The starting design is an antibody Fv that sits on a patch of strands, loops and helix in its target, 4-hydroxybenzoyl-CoA thioesterase. All structures and binding effects described here are computed, not measured.

Target: MTGRTAVTRTRVRFGETDAAGIVFYPTFFVWFDLGTTALLRSAATESLRLGDGHPRWPLPIVESGARFSAPLYFDDPIAIRSSVVEIGTRSLRVEHVILRGETEVARGFEVRVFIAVGEGGAIASEPLPDELRASLSAAITVDDRD

Starting design: VH: EVQLVQSGAEVKKPGASVKVSCKASGYTLSSYETYWVRQAPGQGLEWIGEILAAIGFTNFNEKFKSRATLTVDTSTSTAYLELSSLRSEDTAVYYCAREFYPIYWGQGTLVTVSS VL: DIQMTQSPSSLSASVGDRVTITCKASQNIGSYLAWFQQKPGKAPKGLIYSASNLESGVPSRFSGSGSGTDFTLTISSLQPEDFATYYCQQQSSDTLTFGQGTKVEIK

Numbering is sequential along each chain. Heavy-chain Phe100 and Tyr101 lie against target Ile87 and Gly88, while heavy-chain Glu33 and Glu50 and light-chain Asp94 form salt bridges with target Arg90. Heavy-chain Thr28 and Ser31 hydrogen-bond to target Glu63, and the light chain meets the target helix at Asp130 and Arg133.

## Trial 1

Heavy-chain Phe100Tyr with light-chain Gly30Tyr/Gln91Asn/Asp94Ala gives a far worse predicted binder than the starting design. Light-chain Ala94 cannot keep the salt bridge to target Arg90, and heavy-chain Tyr100 adds a hydroxyl to a packed ring. Either could contribute, but the variant has no reliable pose to check.

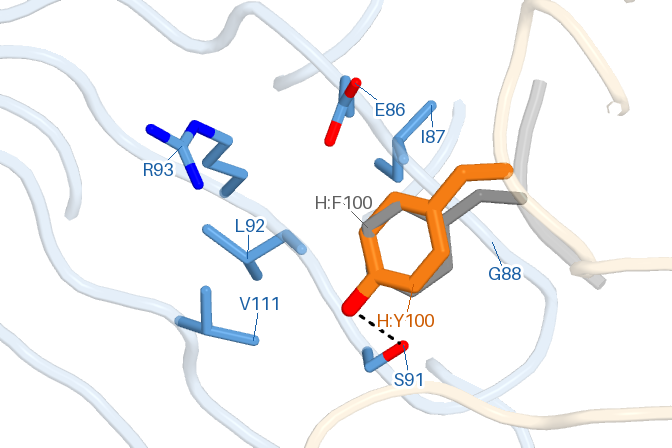
Heavy-chain Phe100Tyr near target Ile87 and Ser91, with the old side chain gray, the new one orange and target residues blue. Dashes in these pictures mark polar contacts in a single prediction; only those that persist from model to model count as bonds in the text.

## Trial 2

Should the binder carry heavy-chain Thr28His/Ser31Ala/Ala54Gly and light-chain Ser50Thr, its affinity is expected to fall. The heavy chain gives up both hydroxyls that bond to target Glu63 and the methyl that touches target Val62. These losses are plausible causes, though the new placement is uncertain.

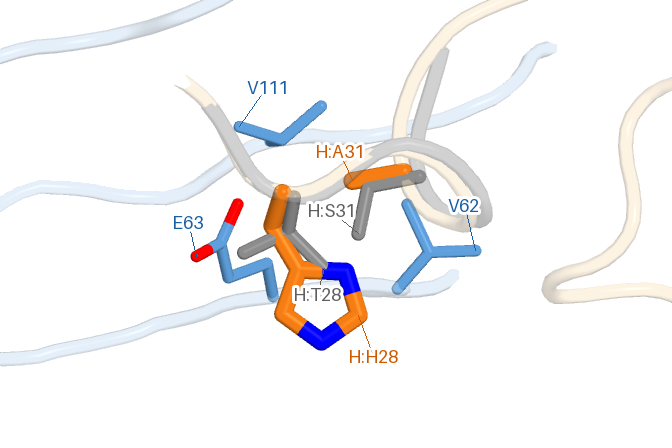
Heavy-chain Thr28His/Ser31Ala near target Val62 and Glu63.

## Trial 3

The computed verdict on heavy-chain Thr28Leu/Ser31Leu/Phe100Tyr/Tyr101Asn is sharply reduced binding. No dependable pose emerges. Leucine side chains cannot hydrogen-bond to target Glu63, and asparagine probably covers target Ile87 less well than the tyrosine ring it replaces.

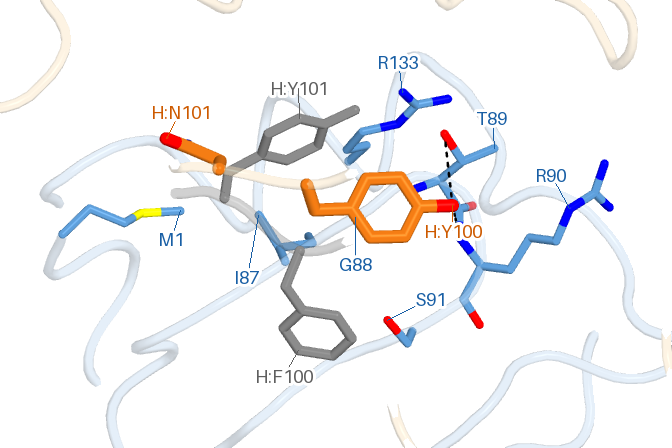
Heavy-chain Phe100Tyr/Tyr101Asn near target Ile87 and Arg133.

## Trial 4

The predicted binding call for heavy-chain Tyr27Arg/Glu33Asp/Phe100Leu is a gain. Heavy-chain position 27, previously without a lasting contact, now forms a salt bridge with target Glu86 and rests against target Arg93 despite their like charges. Heavy-chain Asp33 keeps the bridge to target Arg90, and the smaller leucine still touches target Glu86, Ile87 and Ser91.

The added charge pair may outweigh a lost hydrogen bond between heavy-chain Thr28 and target Glu63, but no mutation is tested alone. All three carry forward in the running best.

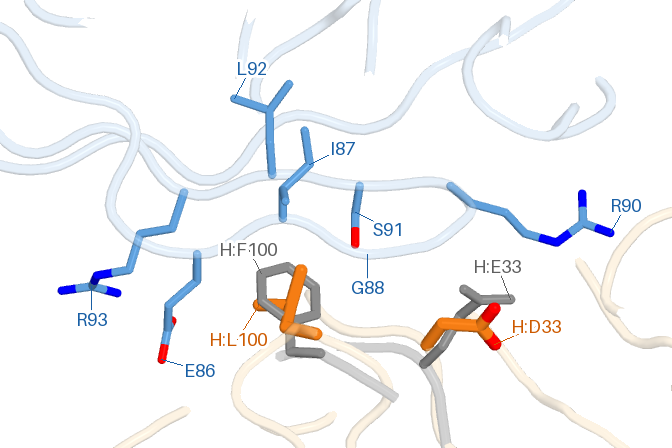
Heavy-chain Glu33Asp/Phe100Leu near target Ile87 and Arg90.

## Trial 5

The variant with heavy-chain Glu50Asp and light-chain Gly30His/Ser50Glu/Gln91Asp is predicted to bind far worse. It shortens an acid paired with target Arg90 and puts a charge in place of the amide bonded to target Thr89. Lost reach may matter, but the new contacts are unresolved.

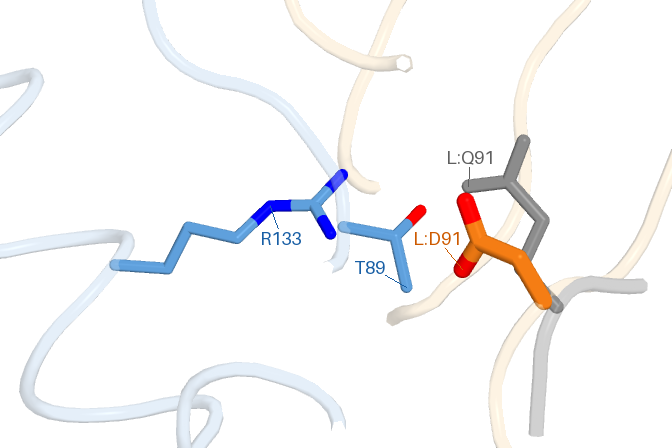
Light-chain Gln91Asp, laid onto the earlier design's pose, near target Thr89 and Arg133.

## Trial 6

Heavy-chain Ile55Tyr/Phe57Gln with light-chain Tyr49Gln gives a worse predicted binder than the running best. The pose shifts, and the two heavy-chain positions trade packing around target Arg90 and Ser125 for contacts with target Ile123. Light-chain position 49 leaves target Ile87, and packing on target Val62 and Val113 is lost elsewhere. New polar bonds from heavy-chain Glu99 apparently cannot repay the lost nonpolar contact.

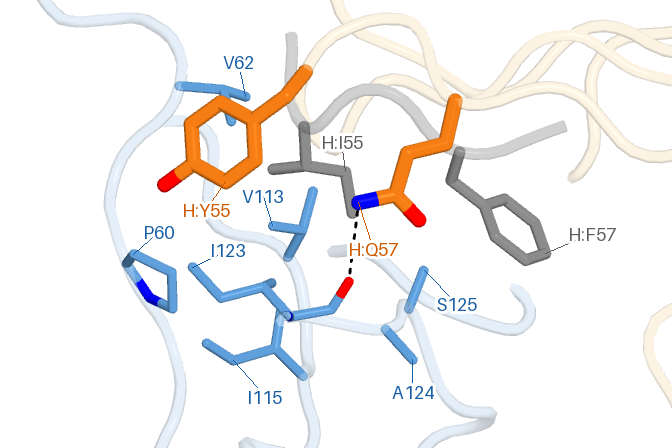
Heavy-chain Ile55Tyr/Phe57Gln near target Ile123 and Ser125.

## Trial 7

With heavy-chain Asp33Asn/Leu52His/Leu100Tyr/Tyr101Asn, affinity is expected to fall steeply. The mutations neutralize a partner of target Arg90 and put more polar groups where side chains meet target Val113 and Ile87. Without a trustworthy pose, their separate effects remain unknown.

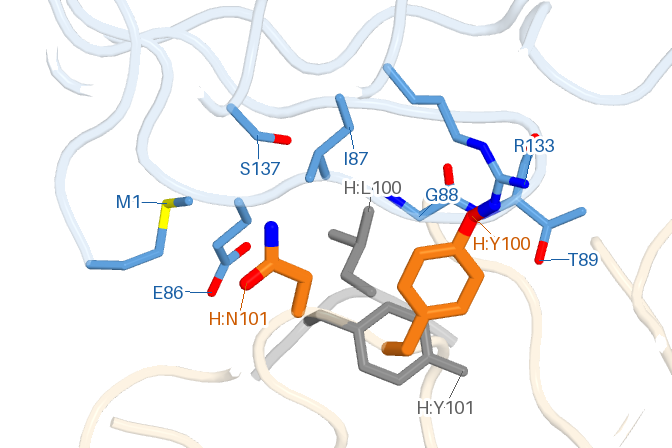
Heavy-chain Leu100Tyr/Tyr101Asn near target Glu86 and Ile87.

## Trial 8

The modelled verdict on heavy-chain Leu100Phe with light-chain Gly30Arg/Ser56Thr is greatly reduced binding. The light chain gains a bulky cation near target Asp130 and alters a serine bonded to the backbone of target Met1. The phenylalanine fits in the starting design and this variant cannot be placed reliably, so contacts leave the loss unexplained.

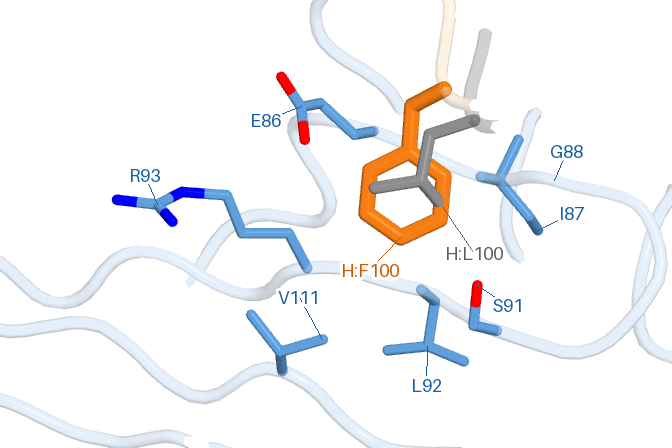
Heavy-chain Leu100Phe near target Glu86, Ile87 and Ser91.

## Trial 9

For heavy-chain Ser30Ala/Tyr32Gly/Asp33Glu/Glu99Gln, the computed binding call is a gain. The pose shifts, and heavy-chain position 33 exchanges its salt bridge for hydrogen bonds to the target backbone from Thr89 to Ser91 and to the Ser91 side chain. Heavy-chain Gln99 moves from target Thr89 to lie against Glu86 and Ile87, where a neutral amide may suit better than an acid.

Removing the heavy-chain Tyr32 ring sacrifices contacts with target Arg93 and Val111 but may allow this reseating. Heavy-chain Glu50 also loses its bridge to target Arg90, while heavy-chain Ala30 makes no lasting contact. All four mutations join the running best.

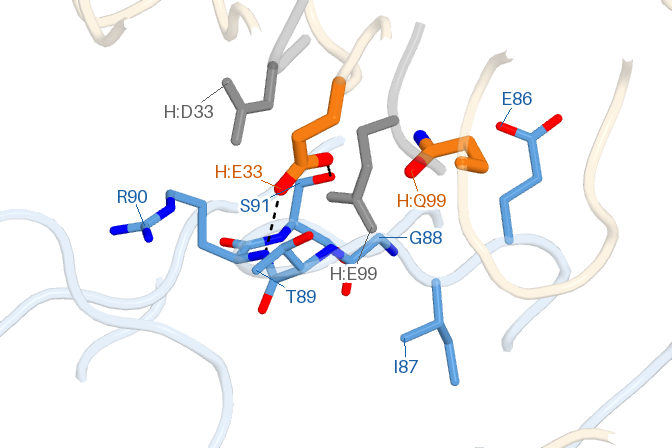
Heavy-chain Asp33Glu/Glu99Gln beside target Glu86 through Ser91.

## Trial 10

The variant with heavy-chain Ser31Asn/Leu100Phe and light-chain Gly30Ser/Leu96Phe is predicted to bind worse. Both heavy-chain positions keep their contacts, light-chain Phe96 packs against target Thr89, and heavy-chain Arg98 gains a salt bridge to target Glu86. These contacts do not account for the decline.

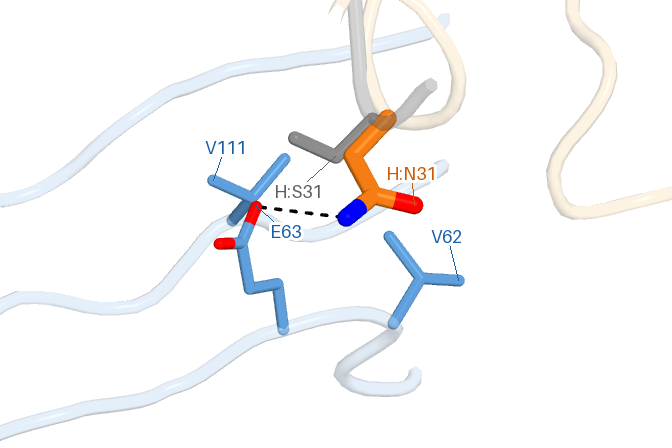
Heavy-chain Ser31Asn near target Val62, Glu63 and Val111.

## Trial 11

Heavy-chain Phe57Met/Tyr101Gly with light-chain Leu96Asp gives a much poorer modelled binder than the running best. Heavy-chain position 101 loses both its packing and its backbone hydrogen bond with target Ile87, suggesting that the ring helps hold the backbone in place. In the shifted pose, heavy-chain Met57 leaves target Arg90 and heavy-chain Ser31 leaves target Glu63. New light-chain contacts evidently do not compensate.

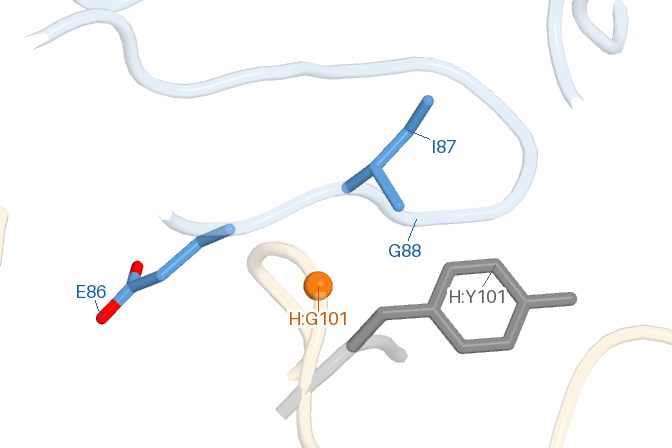
Heavy-chain Tyr101Gly near target Ile87, with the old binder laid onto the new pose.

## Trial 12

Should the binder carry heavy-chain Phe57Tyr/Leu100Phe/Pro102Tyr and light-chain Gln91Glu, its predicted affinity drops sharply. Heavy-chain Pro102 touches target Met1 and Glu86 in the running best. Replacing this compact, rigid residue while enlarging the nearby leucine may distort the loop, although no secure pose confirms this.

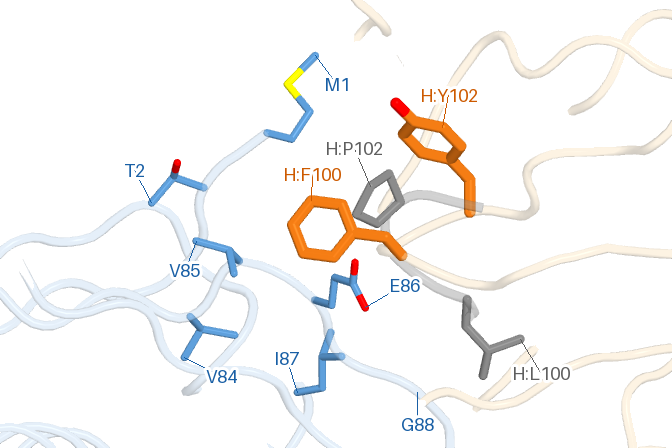
Heavy-chain Leu100Phe/Pro102Tyr near target Met1, Glu86 and Ile87.

## Trial 13

The predicted verdict on heavy-chain Arg27Asn/Arg98Leu/Tyr104Pro with light-chain Ser50Tyr is much weaker binding. The resulting geometry is uncertain, but target Glu86 loses both its salt-bridge partner, heavy-chain Arg27, and its hydrogen-bond partner, heavy-chain Tyr104. Leaving that acid unpaired is a likely cost.

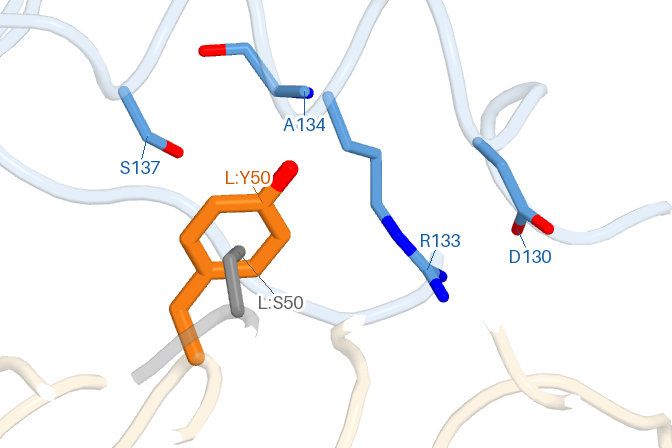
Light-chain Ser50Tyr near target Arg133 and Ser137.

## Trial 14

The computed call for heavy-chain Arg27Tyr/Tyr101Arg/Pro102Glu is a large loss of binding. A positive partner of target Glu86 disappears, an acid arrives beside it, and the ring on target Ile87 is removed. Repulsion and poorer packing are reasonable inferences in the absence of a settled pose.

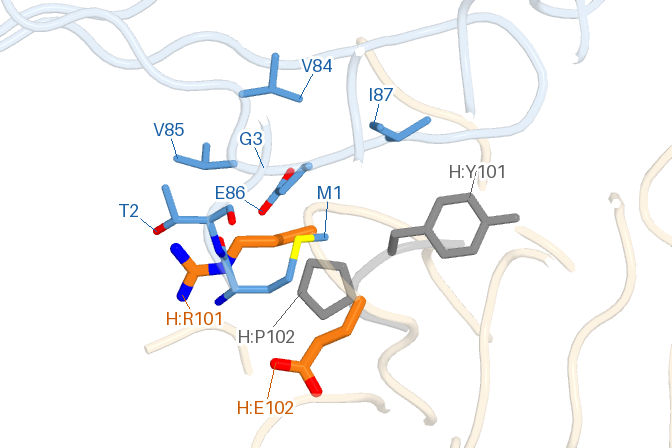
Heavy-chain Tyr101Arg/Pro102Glu, laid onto the earlier design's pose, near target Glu86 and Ile87.

## Trial 15

The heavy-chain Arg27Tyr/Phe57Tyr/Leu100Phe/Tyr101Asn variant is expected to bind far worse. Its placement is unclear, but it again lacks the arginine paired with target Glu86 and the tyrosine covering target Ile87, which suggests a shared cause.

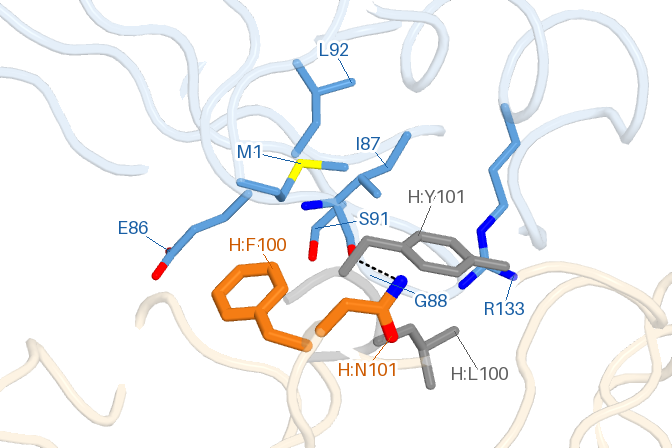
Heavy-chain Leu100Phe/Tyr101Asn near target Ile87 and Gly88.

## Trial 16

Heavy-chain Phe57Lys with light-chain Tyr32His/Asp94Leu gives a far worse predicted binder than the running best. Target Arg90 loses an acidic partner and has its aromatic neighbour replaced by a potentially repulsive lysine. The tyrosine bonded to the target backbone from Leu128 to Asp130 also goes. No reliable pose shows which change matters.

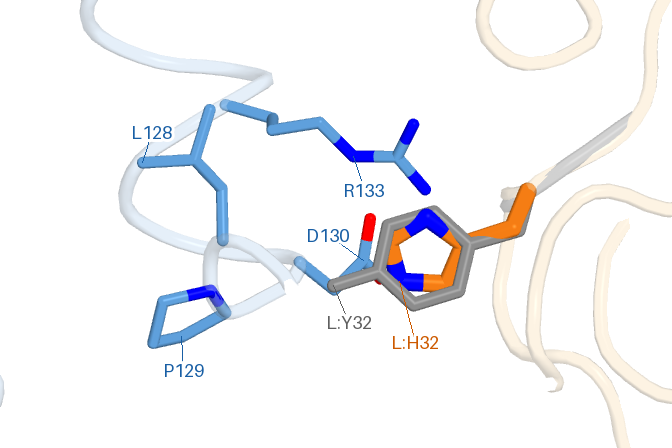
Light-chain Tyr32His, laid onto the earlier design's pose, near target Asp130 and Arg133.

## Trial 17

With heavy-chain Leu29Ile/Ile103Phe and light-chain Tyr32His/Ser56Asp, affinity is expected to rise. Light-chain His32 replaces the tyrosine's backbone contacts with a hydrogen bond to the side chain of target Asp130 and stays against target Arg133. Its tolerance here points to the changes around target Arg90 as the likelier problem in trial 16.

Light-chain Asp56 only grazes target Met1, and neither heavy-chain mutation makes a lasting contact. They may act indirectly, since heavy-chain Gln99 switches its hydrogen bond from target Gly88 to Ser91. Credit cannot be assigned among the four, and all are kept.

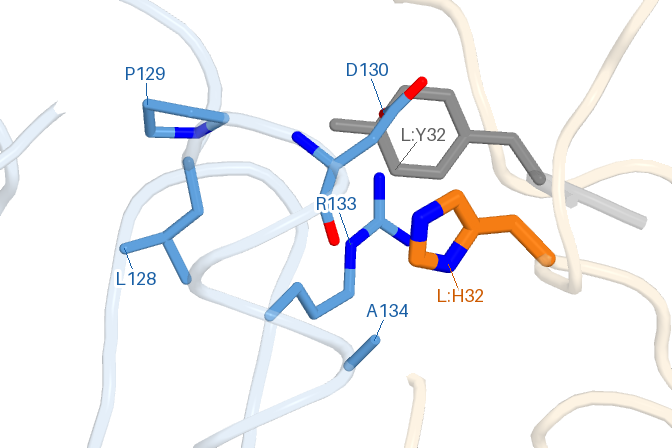
Light-chain Tyr32His near target Pro129, Asp130 and Arg133.

## Final design

The trial 17 variant is the best overall, with far better predicted binding than the start and a confidently modelled interface. It carries heavy-chain Tyr27Arg/Leu29Ile/Ser30Ala/Tyr32Gly/Glu99Gln/Phe100Leu/Ile103Phe and light-chain Tyr32His/Ser56Asp, with heavy-chain position 33 back to glutamate.

Final sequence: VH: EVQLVQSGAEVKKPGASVKVSCKASGRTIASGETYWVRQAPGQGLEWIGEILAAIGFTNFNEKFKSRATLTVDTSTSTAYLELSSLRSEDTAVYYCARQLYPFYWGQGTLVTVSS VL: DIQMTQSPSSLSASVGDRVTITCKASQNIGSHLAWFQQKPGKAPKGLIYSASNLEDGVPSRFSGSGSGTDFTLTISSLQPEDFATYYCQQQSSDTLTFGQGTKVEIK

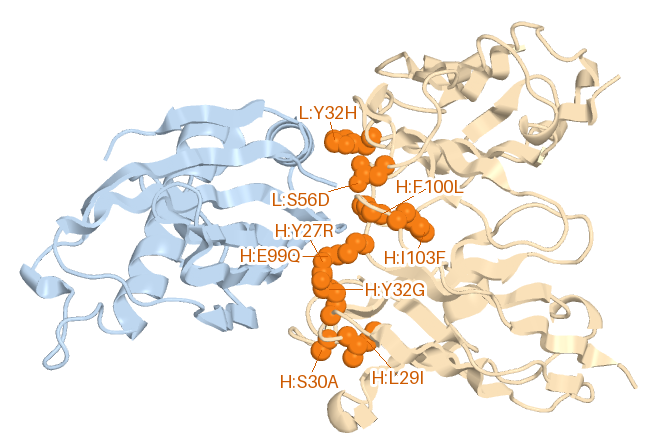
The final complex, with the target pale blue, the binder pale orange and side chains that differ from the start as orange spheres.

## What the target favors

The predictions favor a heavy chain fitted closely to target residues Glu86 through Ser91. Heavy-chain Arg27 and Tyr104 offer a cation and a hydroxyl to target Glu86, while heavy-chain Glu33 and neutral Gln99 hydrogen-bond around target Ser91. Aliphatic Leu100 and aromatic Tyr101 of the heavy chain pair their backbones with target Ile87.

Around this core, the favored design keeps small hydroxyl residues at heavy-chain 28 and 31 for target Glu63, and nonpolar ones at heavy-chain 52, 54, 55 and 57 for target Val62, Val113 and Arg90. An acid at light-chain 94 pairs with target Arg90, and a polar ring at light-chain 32 meets target Asp130.

The predictions disfavor variants that remove the heavy-chain Tyr101 ring, replace heavy-chain Leu100 with an aromatic residue, or strip partners from target Glu63 or Glu86. Placing like charges at heavy-chain 57 or 102, beside target Arg90 or Glu86, also accompanies large losses. Because every trial combines mutations, these preferences are inferred from groups of changes.